# Side-chain swaps in a minibinder against a DUF2019 domain-containing protein

The binder covers a mostly helical surface on a DUF2019 domain-containing protein from Hyphomicrobiales. One side of the site offers methionine, valines and tryptophan, bordered by glutamate and arginine. The middle holds proline, glycine and aspartate, and the other side runs past another methionine into a loop bearing isoleucine and tyrosine.

Target sequence: MKRDEDLGALSSEEIVKRFEQLCIEQYDAMDREERGRVNRLVWRIHALEMELKSRPGDQRRLLRRFFGHSNMQVRLSAAHANLAIDYPAARREIQDIADSKWGPQCGDAGMTLINLDNGIYRPT

Starting binder, 71 residues: SEEKFLKKIKNQFVTILFFQKFRLISSGQADKFPEVAEKFLKDLLPFVTGEEDIEILKKVFKKALEKALRQ

Structure prediction before any mutation:
Amino acid sequence: MKRDEDLGALSSEEIVKRFEQLCIEQYDAMDREERGRVNRLVWRIHALEMELKSRPGDQRRLLRRFFGHSNMQVRLSAAHANLAIDYPAARREIQDIADSKWGPQCGDAGMTLINLDNGIYRPT
Amino acid sequence: SEEKFLKKIKNQFVTILFFQKFRLISSGQADKFPEVAEKFLKDLLPFVTGEEDIEILKKVFKKALEKALRQ
Repeated sequence: MKRDEDLGALSSEEIVKRFEQLCIEQYDAMDREERGRVNRLVWRIHALEMELKSRPGDQRRLLRRFFGHSNMQVRLSAAHANLAIDYPAARREIQDIADSKWGPQCGDAGMTLINLDNGIYRPT
Repeated sequence: SEEKFLKKIKNQFVTILFFQKFRLISSGQADKFPEVAEKFLKDLLPFVTGEEDIEILKKVFKKALEKALRQ
């Protein structure tokens, strides 16, 4: 079996670029209602987040550059990845997405805010 | 048509529920997903007028939840 890549061998900047690319692909899959592709991308994006998290200083902070991104799935995914490390900024971004009324991302963002406030969702 | 409209609403519910489930799983809180799903439906109900429409929404939600739990 040939592995496409070893995430540990990639620079943080390469992982950040890959995160953006996969989130854009996920947005397209959601728009096309391709549920299997959305689900498989979730785990690939998660692996990138976890690699960044494992690096000194928690390199998920590099995803902050995607706040305000033109693609709403990139924007929302980056905000979620930062809830545990810069809560005020990430929460503000998620609030802005919820207020945008854009696609399924606004509903997803709104429910996240509710579950942060009621203590059900505890990001790490 | 009404059938297409209901399918579109179901697909939106499935999408939102999938991501909420994923975030709970990824944070070690998968056991909280039923509460999150119930809250989602509860927050939608005040915007629905008429008991017939409420029952339709509940049916659509139940199907979306079953799909989200399977994938």

At the outset, the binder's first helix lies across the site, while its second covers the target from Met111 to Arg122. Each mutant is made from, and compared with, the best design so far, called the parent sequence. None of these binders has been made or tested, so all structures and binding effects are predictions.

## Glutamine 20 to asparagine

Relative to the parent sequence, the glutamine 20 to asparagine mutant is predicted to bind worse. On the first helix, Gln20 hydrogen-bonds to target Thr112 and to both the side chain and backbone of target Asp108. Asn20 keeps the Asp108 side-chain bond and the packing against target Met111, but loses the other bonds. With one methylene fewer, its amide seems to fall short. Gln20 stays.

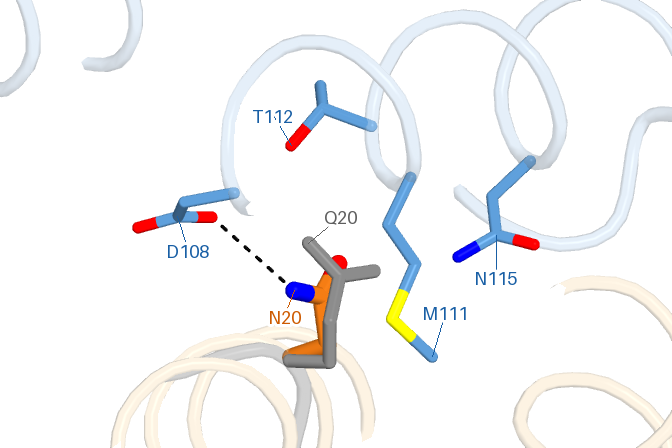
Glutamine 20 to asparagine, with the old side chain gray, the new one orange, and target Asp108, Met111, Thr112 and Asn115 blue. Dashes in these pictures mark polar contacts in a single prediction; some don't hold up in repeat predictions, and the text doesn't count them.

## Asparagine 11 to tyrosine

Swapping asparagine 11 to tyrosine is expected to make little or no difference to binding. Asn11, on the first helix, touches target Glu33 and hydrogen-bonds to it. Tyr11 keeps the contact without the bond, and its broad, polar-tipped ring may make up the difference. The parent sequence is retained.

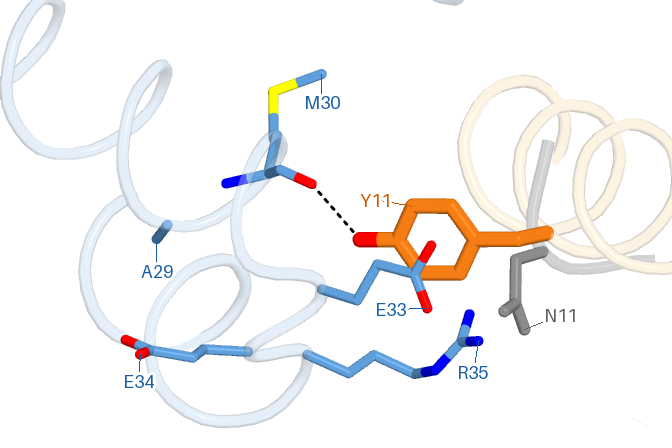
Asparagine 11 to tyrosine, near target Met30, Glu33 and Arg35.

## Isoleucine 16 to valine

Isoleucine 16 to valine is a predicted gain for binding. Ile16, on the first helix, rests on target Gly107, whereas Val16 also meets target Pro104 and Asp108. Binder Phe18 picks up target Val38 as well. Glycine leaves the target backbone exposed, so a shorter side chain plausibly lets the helix settle closer. Val16 is carried forward.

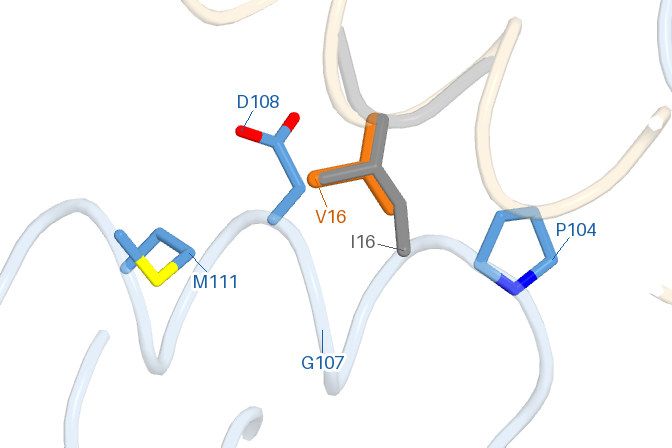
Isoleucine 16 to valine, with target Pro104, Gly107, Asp108 and Met111.

## Valine 14 to phenylalanine and phenylalanine 19 to tryptophan

The mutant combining valine 14 to phenylalanine with phenylalanine 19 to tryptophan is classified, by prediction, as strongly affinity-reducing. In the parent's first helix, Val14 leans on target Arg35, and Phe19 sits among target Gln26, Met30 and Val38. The mutant cannot be placed reliably on the target. Excess bulk is a reasonable guess, though neither swap can be blamed alone. Both are dropped.

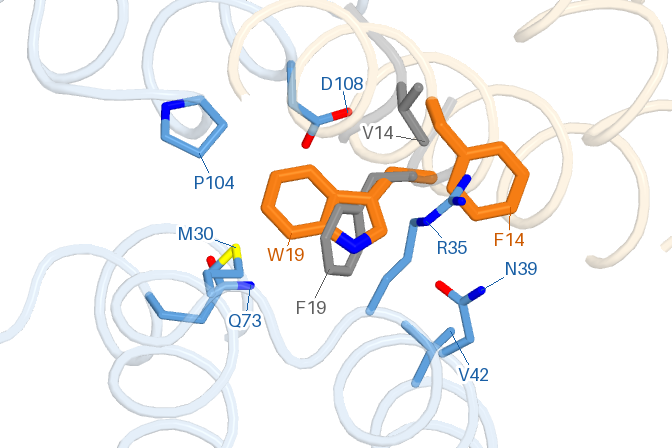
Valine 14 to phenylalanine and phenylalanine 19 to tryptophan, with target residues including Met30, Arg35 and Val42.

## Asparagine 11 to alanine

The modeled complex suggests that asparagine 11 to alanine loosens binding compared with the parent sequence. Ala11 still touches target Glu33, but its methyl cannot hydrogen-bond. Tyrosine gives up the same bond without apparent cost, so alanine perhaps offers too little surface or polarity in return. Asn11 stays.

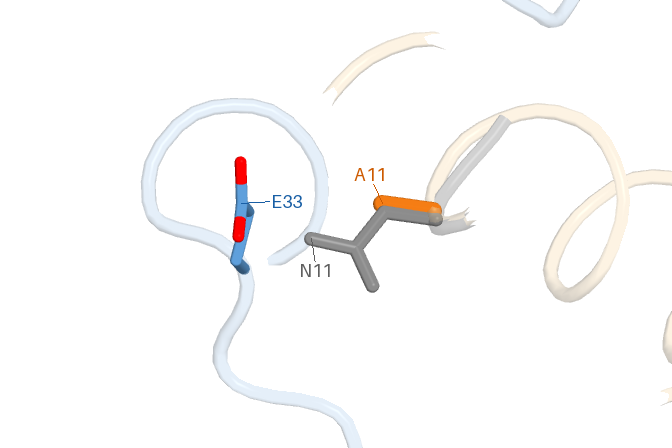
Asparagine 11 to alanine, beside target Glu33.

## Phenylalanine 18 to tyrosine

Against the parent sequence, the phenylalanine 18 to tyrosine mutant is expected to bind far worse. Phe18, on the first helix, covers target Val38, Asn39 and Val42. Tyr18 retains only Asn39, and binder Thr15 loses its hydrogen bond to target Arg35. A hydroxyl is costly to bury without a partner, and may push the ring off the valines. The swap is discarded.

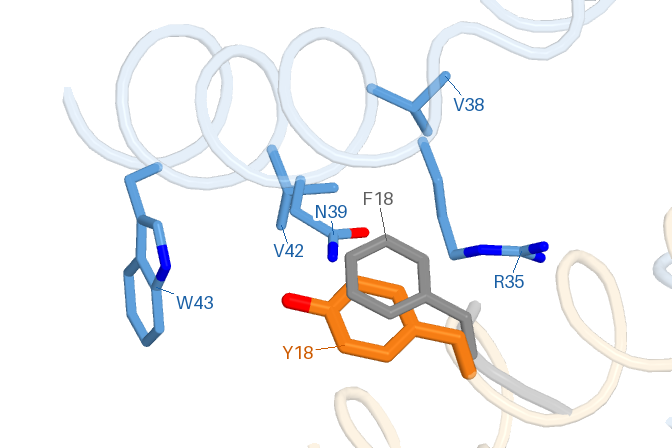
Phenylalanine 18 to tyrosine, with target Arg35, Val38, Asn39 and Val42.

## Valine 36 to tyrosine

Valine 36 to tyrosine is predicted to impair binding severely. Val36, on the second helix, lies against target Asn115 and Ile120, and Tyr36 adds target Met111. On the first helix, however, binder Thr15 lets go of target Arg35 and Pro104, and binder Phe18 leaves target Val38. The large ring may act as a wedge that tilts the binder. Val36 stays.

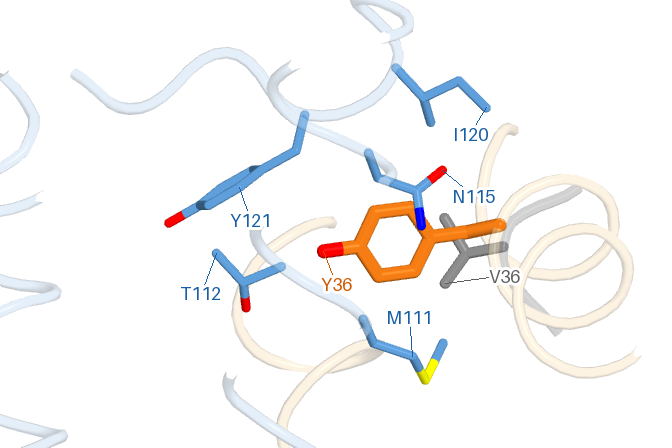
Valine 36 to tyrosine, with target Met111, Asn115 and Ile120.

## Serine 26 to glutamate and lysine 59 to arginine

Together, serine 26 to glutamate and lysine 59 to arginine are a computed gain for binding. Ser26, late in the first helix, only grazes target His46, while the longer Glu26 lies against it and forms a hydrogen bond. Position 59, on the third helix, has no lasting target contact with either side chain.

Elsewhere, binder Gln71 gains a hydrogen bond to target Asn39, while binder Phe18 and Lys39 lose touch with target Val38 and Met111, respectively. Reaching the histidine is a plausible benefit, but the swaps are not tested separately. Both enter the parent sequence.

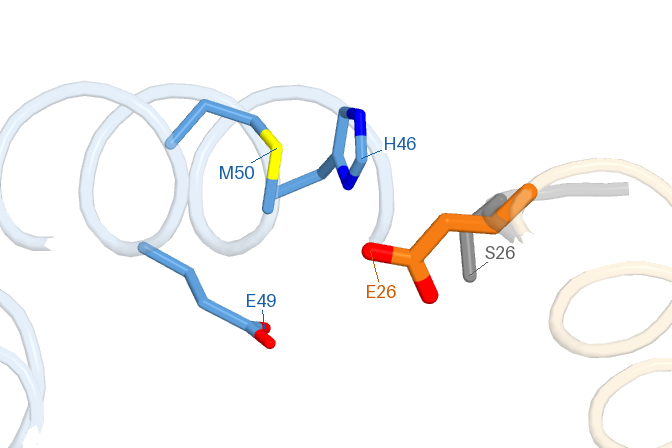
Serine 26 to glutamate, with target His46, Glu49 and Met50.

## Valine 14 to leucine and valine 16 to isoleucine

This mutant pairs valine 14 to leucine with valine 16 to isoleucine, and its predicted classification is affinity-reducing. Leu14 meets target Arg35 as valine does. Ile16 keeps target Gly107 but trades Asp108 for Met111, and binder Gln71 slips off target Arg35. The result fits the earlier preference for valine at 16, although Leu14 may contribute. Neither swap is kept.

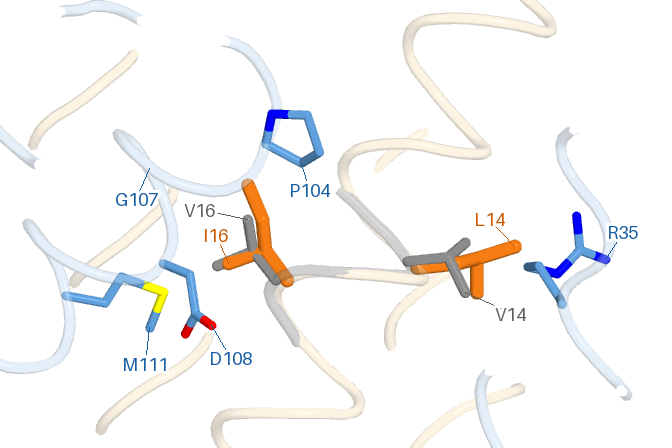
Valine 14 to leucine and valine 16 to isoleucine, with target Arg35, Gly107, Asp108 and Met111.

## Lysine 32 to isoleucine

In the modeled complex, lysine 32 to isoleucine loosens binding to the target. Lys32, on the second helix, lies along target Ile120, which Ile32 scarcely reaches. Binder Leu17 gains target Met111, but binder Gln29 loses its bond to the target Arg122 backbone, and binder Glu35 and Val36 part from target Ile120 and Asn115, respectively. Lysine's long, flexible chain may follow this loop better than a branched one can. Lys32 stays.

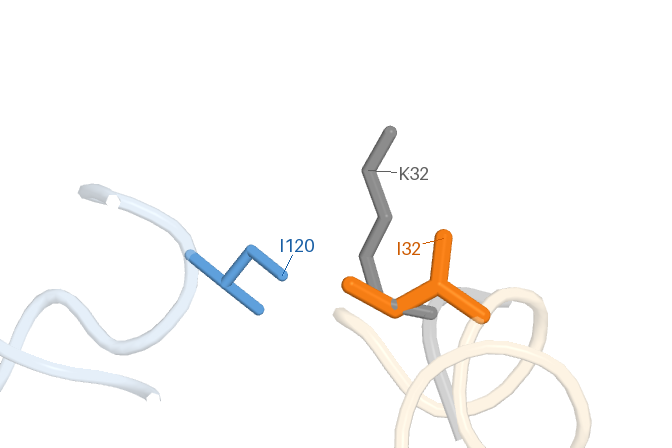
Lysine 32 to isoleucine, beside target Ile120.

## Phenylalanine 19 to isoleucine

Relative to the parent sequence, the phenylalanine 19 to isoleucine mutant is predicted to bind much worse. Phe19 nestles among target Gln26, Met30, Val38 and Val42, whereas Ile19 merely brushes Met30, Val42 and Asp108. Binder Arg23 gains a bond to target Thr112 but leaves Tyr121, and other interactions with target Pro104 and Arg122 lapse. Hydrophobicity alone seems insufficient without the ring's reach. Phe19 stays.

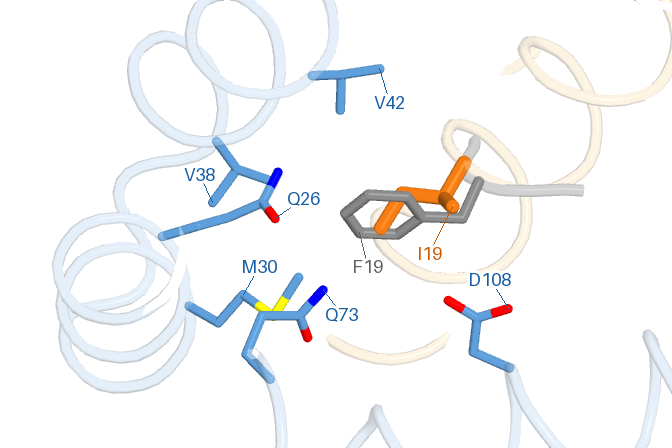
Phenylalanine 19 to isoleucine, with target Gln26, Met30, Val38 and Val42.

## Phenylalanine 40 to valine and glutamine 71 to glutamate

Combining phenylalanine 40 to valine with glutamine 71 to glutamate is expected to impair binding greatly. On the second helix, Val40 still touches target Met111, though with a smaller side chain. At the binder's C-terminus, Gln71 contacts target Arg35 and hydrogen-bonds to Asn39, but Glu71 holds neither, despite a charge that could attract arginine. Reduced packing, a released tail or both could be responsible. Both swaps are dropped.

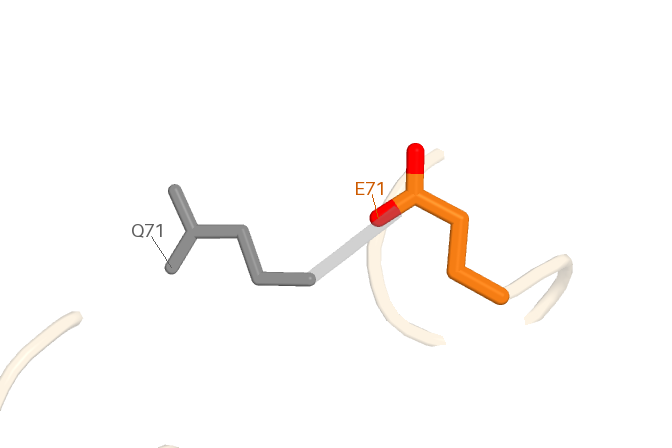
Glutamine 71 to glutamate, with the old binder laid onto the new pose and no target residue near enough to draw.

## Glutamine 20 to asparagine in the updated parent

Glutamine 20 to asparagine is again a predicted loss for binding. Gln20 now hydrogen-bonds to target Asn115 in addition to its earlier partners, while Asn20 bonds only to the target Asp108 side chain. Binder Gln29 also loses its backbone bonds to target Ile120 and Arg122. New contacts from neighboring binder residues to target Met111 and Thr112 apparently cannot replace glutamine's reach. Gln20 stays.

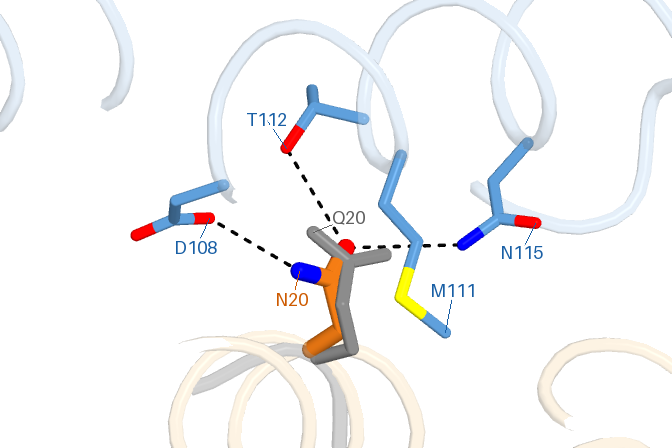
Glutamine 20 to asparagine, with target Asp108, Met111, Thr112 and Asn115.

## Asparagine 11 to leucine

For the asparagine 11 to leucine mutant, the computed classification is strongly affinity-reducing. Leu11 replaces the hydrogen bond to target Glu33 with simple packing, and binder Gln71 detaches from target Arg35 and Asn39. Taken with alanine and tyrosine, this suggests that the charged rim prefers a side chain with a polar group. Asn11 is retained.

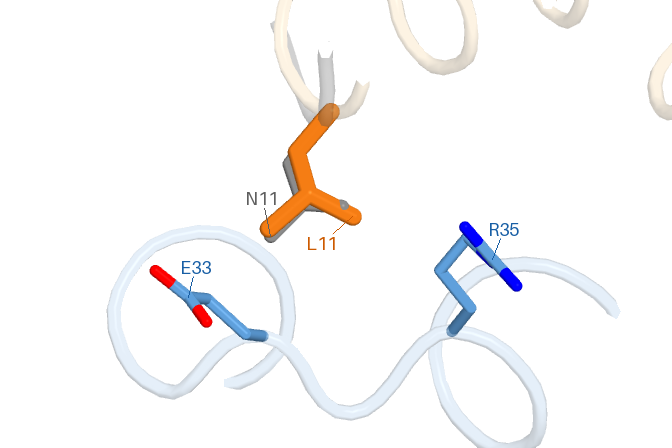
Asparagine 11 to leucine, with target Glu33 and Arg35.

## Threonine 15 to alanine and valine 16 to arginine

Modeling suggests that threonine 15 to alanine with valine 16 to arginine greatly loosens binding versus the parent sequence. In the parent's first helix, Thr15 rests on target Pro104, and Val16 on target Gly107 and Asp108. No dependable bound arrangement emerges for the mutant. Arginine may be too large for so close an approach, but its effect cannot be separated from alanine's. Neither is kept.

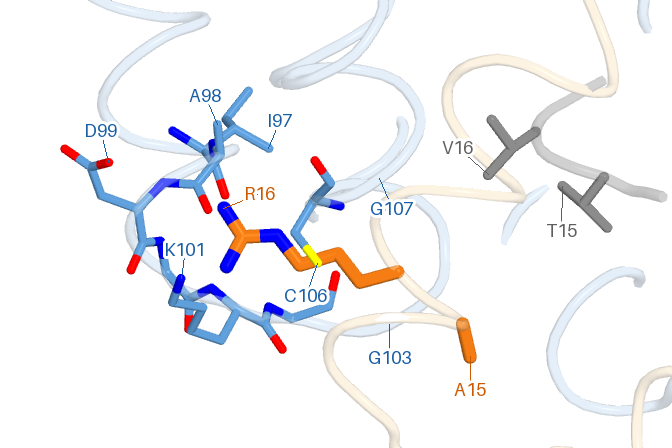
Threonine 15 to alanine and valine 16 to arginine, laid onto the parent's pose, with target residues including Trp102, Gly103 and Gly107.

## Valine 36 to leucine

Compared with the parent sequence, the valine 36 to leucine mutant is expected to bind far worse. Leu36 keeps target Asn115 and Ile120 and adds Met111, so the contacts alone do not explain the drop. Since tyrosine fares similarly, the position may have room only for something compact. Val36 stays.

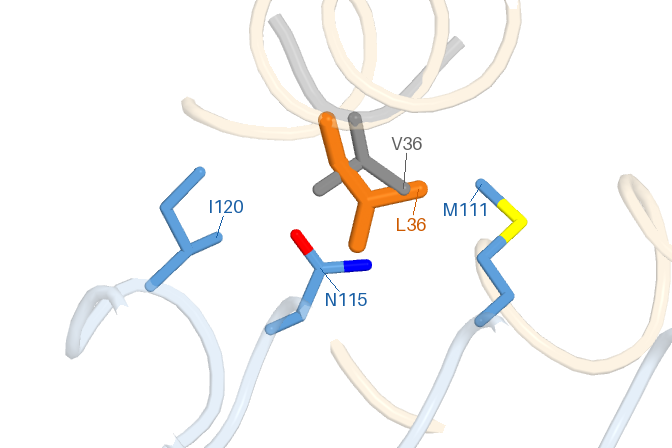
Valine 36 to leucine, with target Met111, Asn115 and Ile120.

## Threonine 15 to asparagine

Threonine 15 to asparagine is predicted to improve binding. In this parent, Thr15 touches only target Pro104. Asn15 keeps that contact, reaches target Met30 and hydrogen-bonds to target Arg35, as threonine does in the starting design. Binder Asn11, Phe18 and Lys39 regain packing against target Glu33, Val38 and Met111, respectively, although binder Gln71 loses its bond to target Asn39. The amide's extra reach may help seat the helix. Asn15 is carried forward.

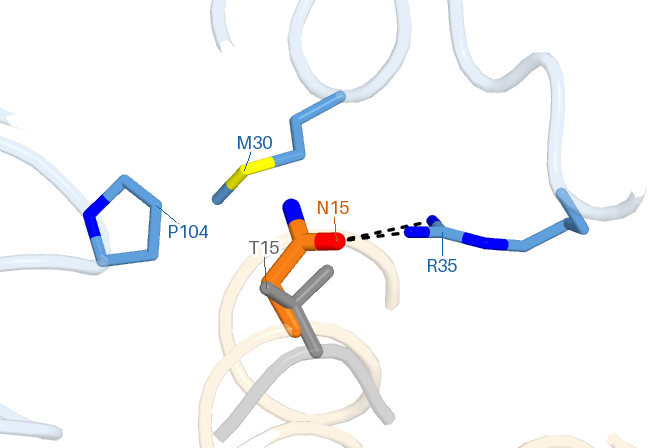
Threonine 15 to asparagine, with target Met30, Arg35 and Pro104.

## The resulting design

The best design carries threonine 15 to asparagine, isoleucine 16 to valine, serine 26 to glutamate and lysine 59 to arginine. It is predicted to bind far better than the start, and its interface is modeled with confidence.

Final sequence: SEEKFLKKIKNQFVNVLFFQKFRLIESGQADKFPEVAEKFLKDLLPFVTGEEDIEILKRVFKKALEKALRQ

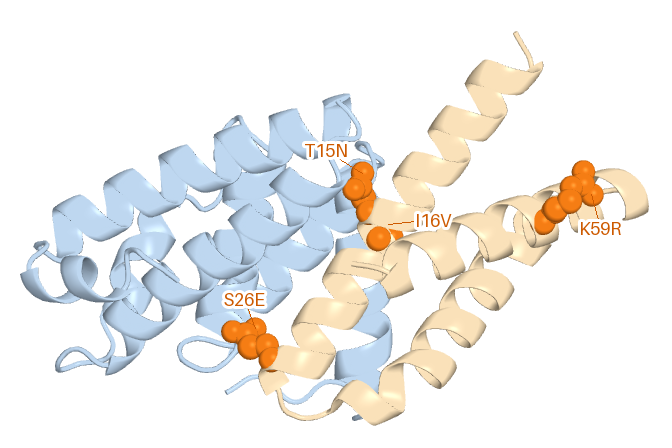
The whole final complex, with the target pale blue, the binder pale orange and the side chains that differ from the start as orange spheres.

## What this target wants from a binder

The predictions favor a first helix that lays Phe18 and Phe19 on the target's Met30, Val38 and Val42 patch, with a small valine at 16 over target Gly107. Polar side chains appear to need the appropriate length: glutamine at 20 to span target Asp108, Thr112 and Asn115, and asparagine at 15 to reach target Arg35. Position 11 accepts asparagine or tyrosine, and in the final model Asn11 also bonds to that arginine.

Binder Glu26 engages target His46, though it lies near the like charge of target Glu49 and is tested only alongside Arg59. Binder Phe22, against target Trp43, and binder Arg23, salt-bridged to target Asp108, also form part of the interface but are never varied. On the second helix, the predictions favor compact Val36 and long Lys32 against target Ile120.

They argue against alanine or leucine at 11, a ring hydroxyl at 18, isoleucine at 19 or 32, a shorter amide at 20, and added bulk at 16 or 36. Across this surface, matching each side chain's size and polarity to its place seems to matter more than simply touching more of the target.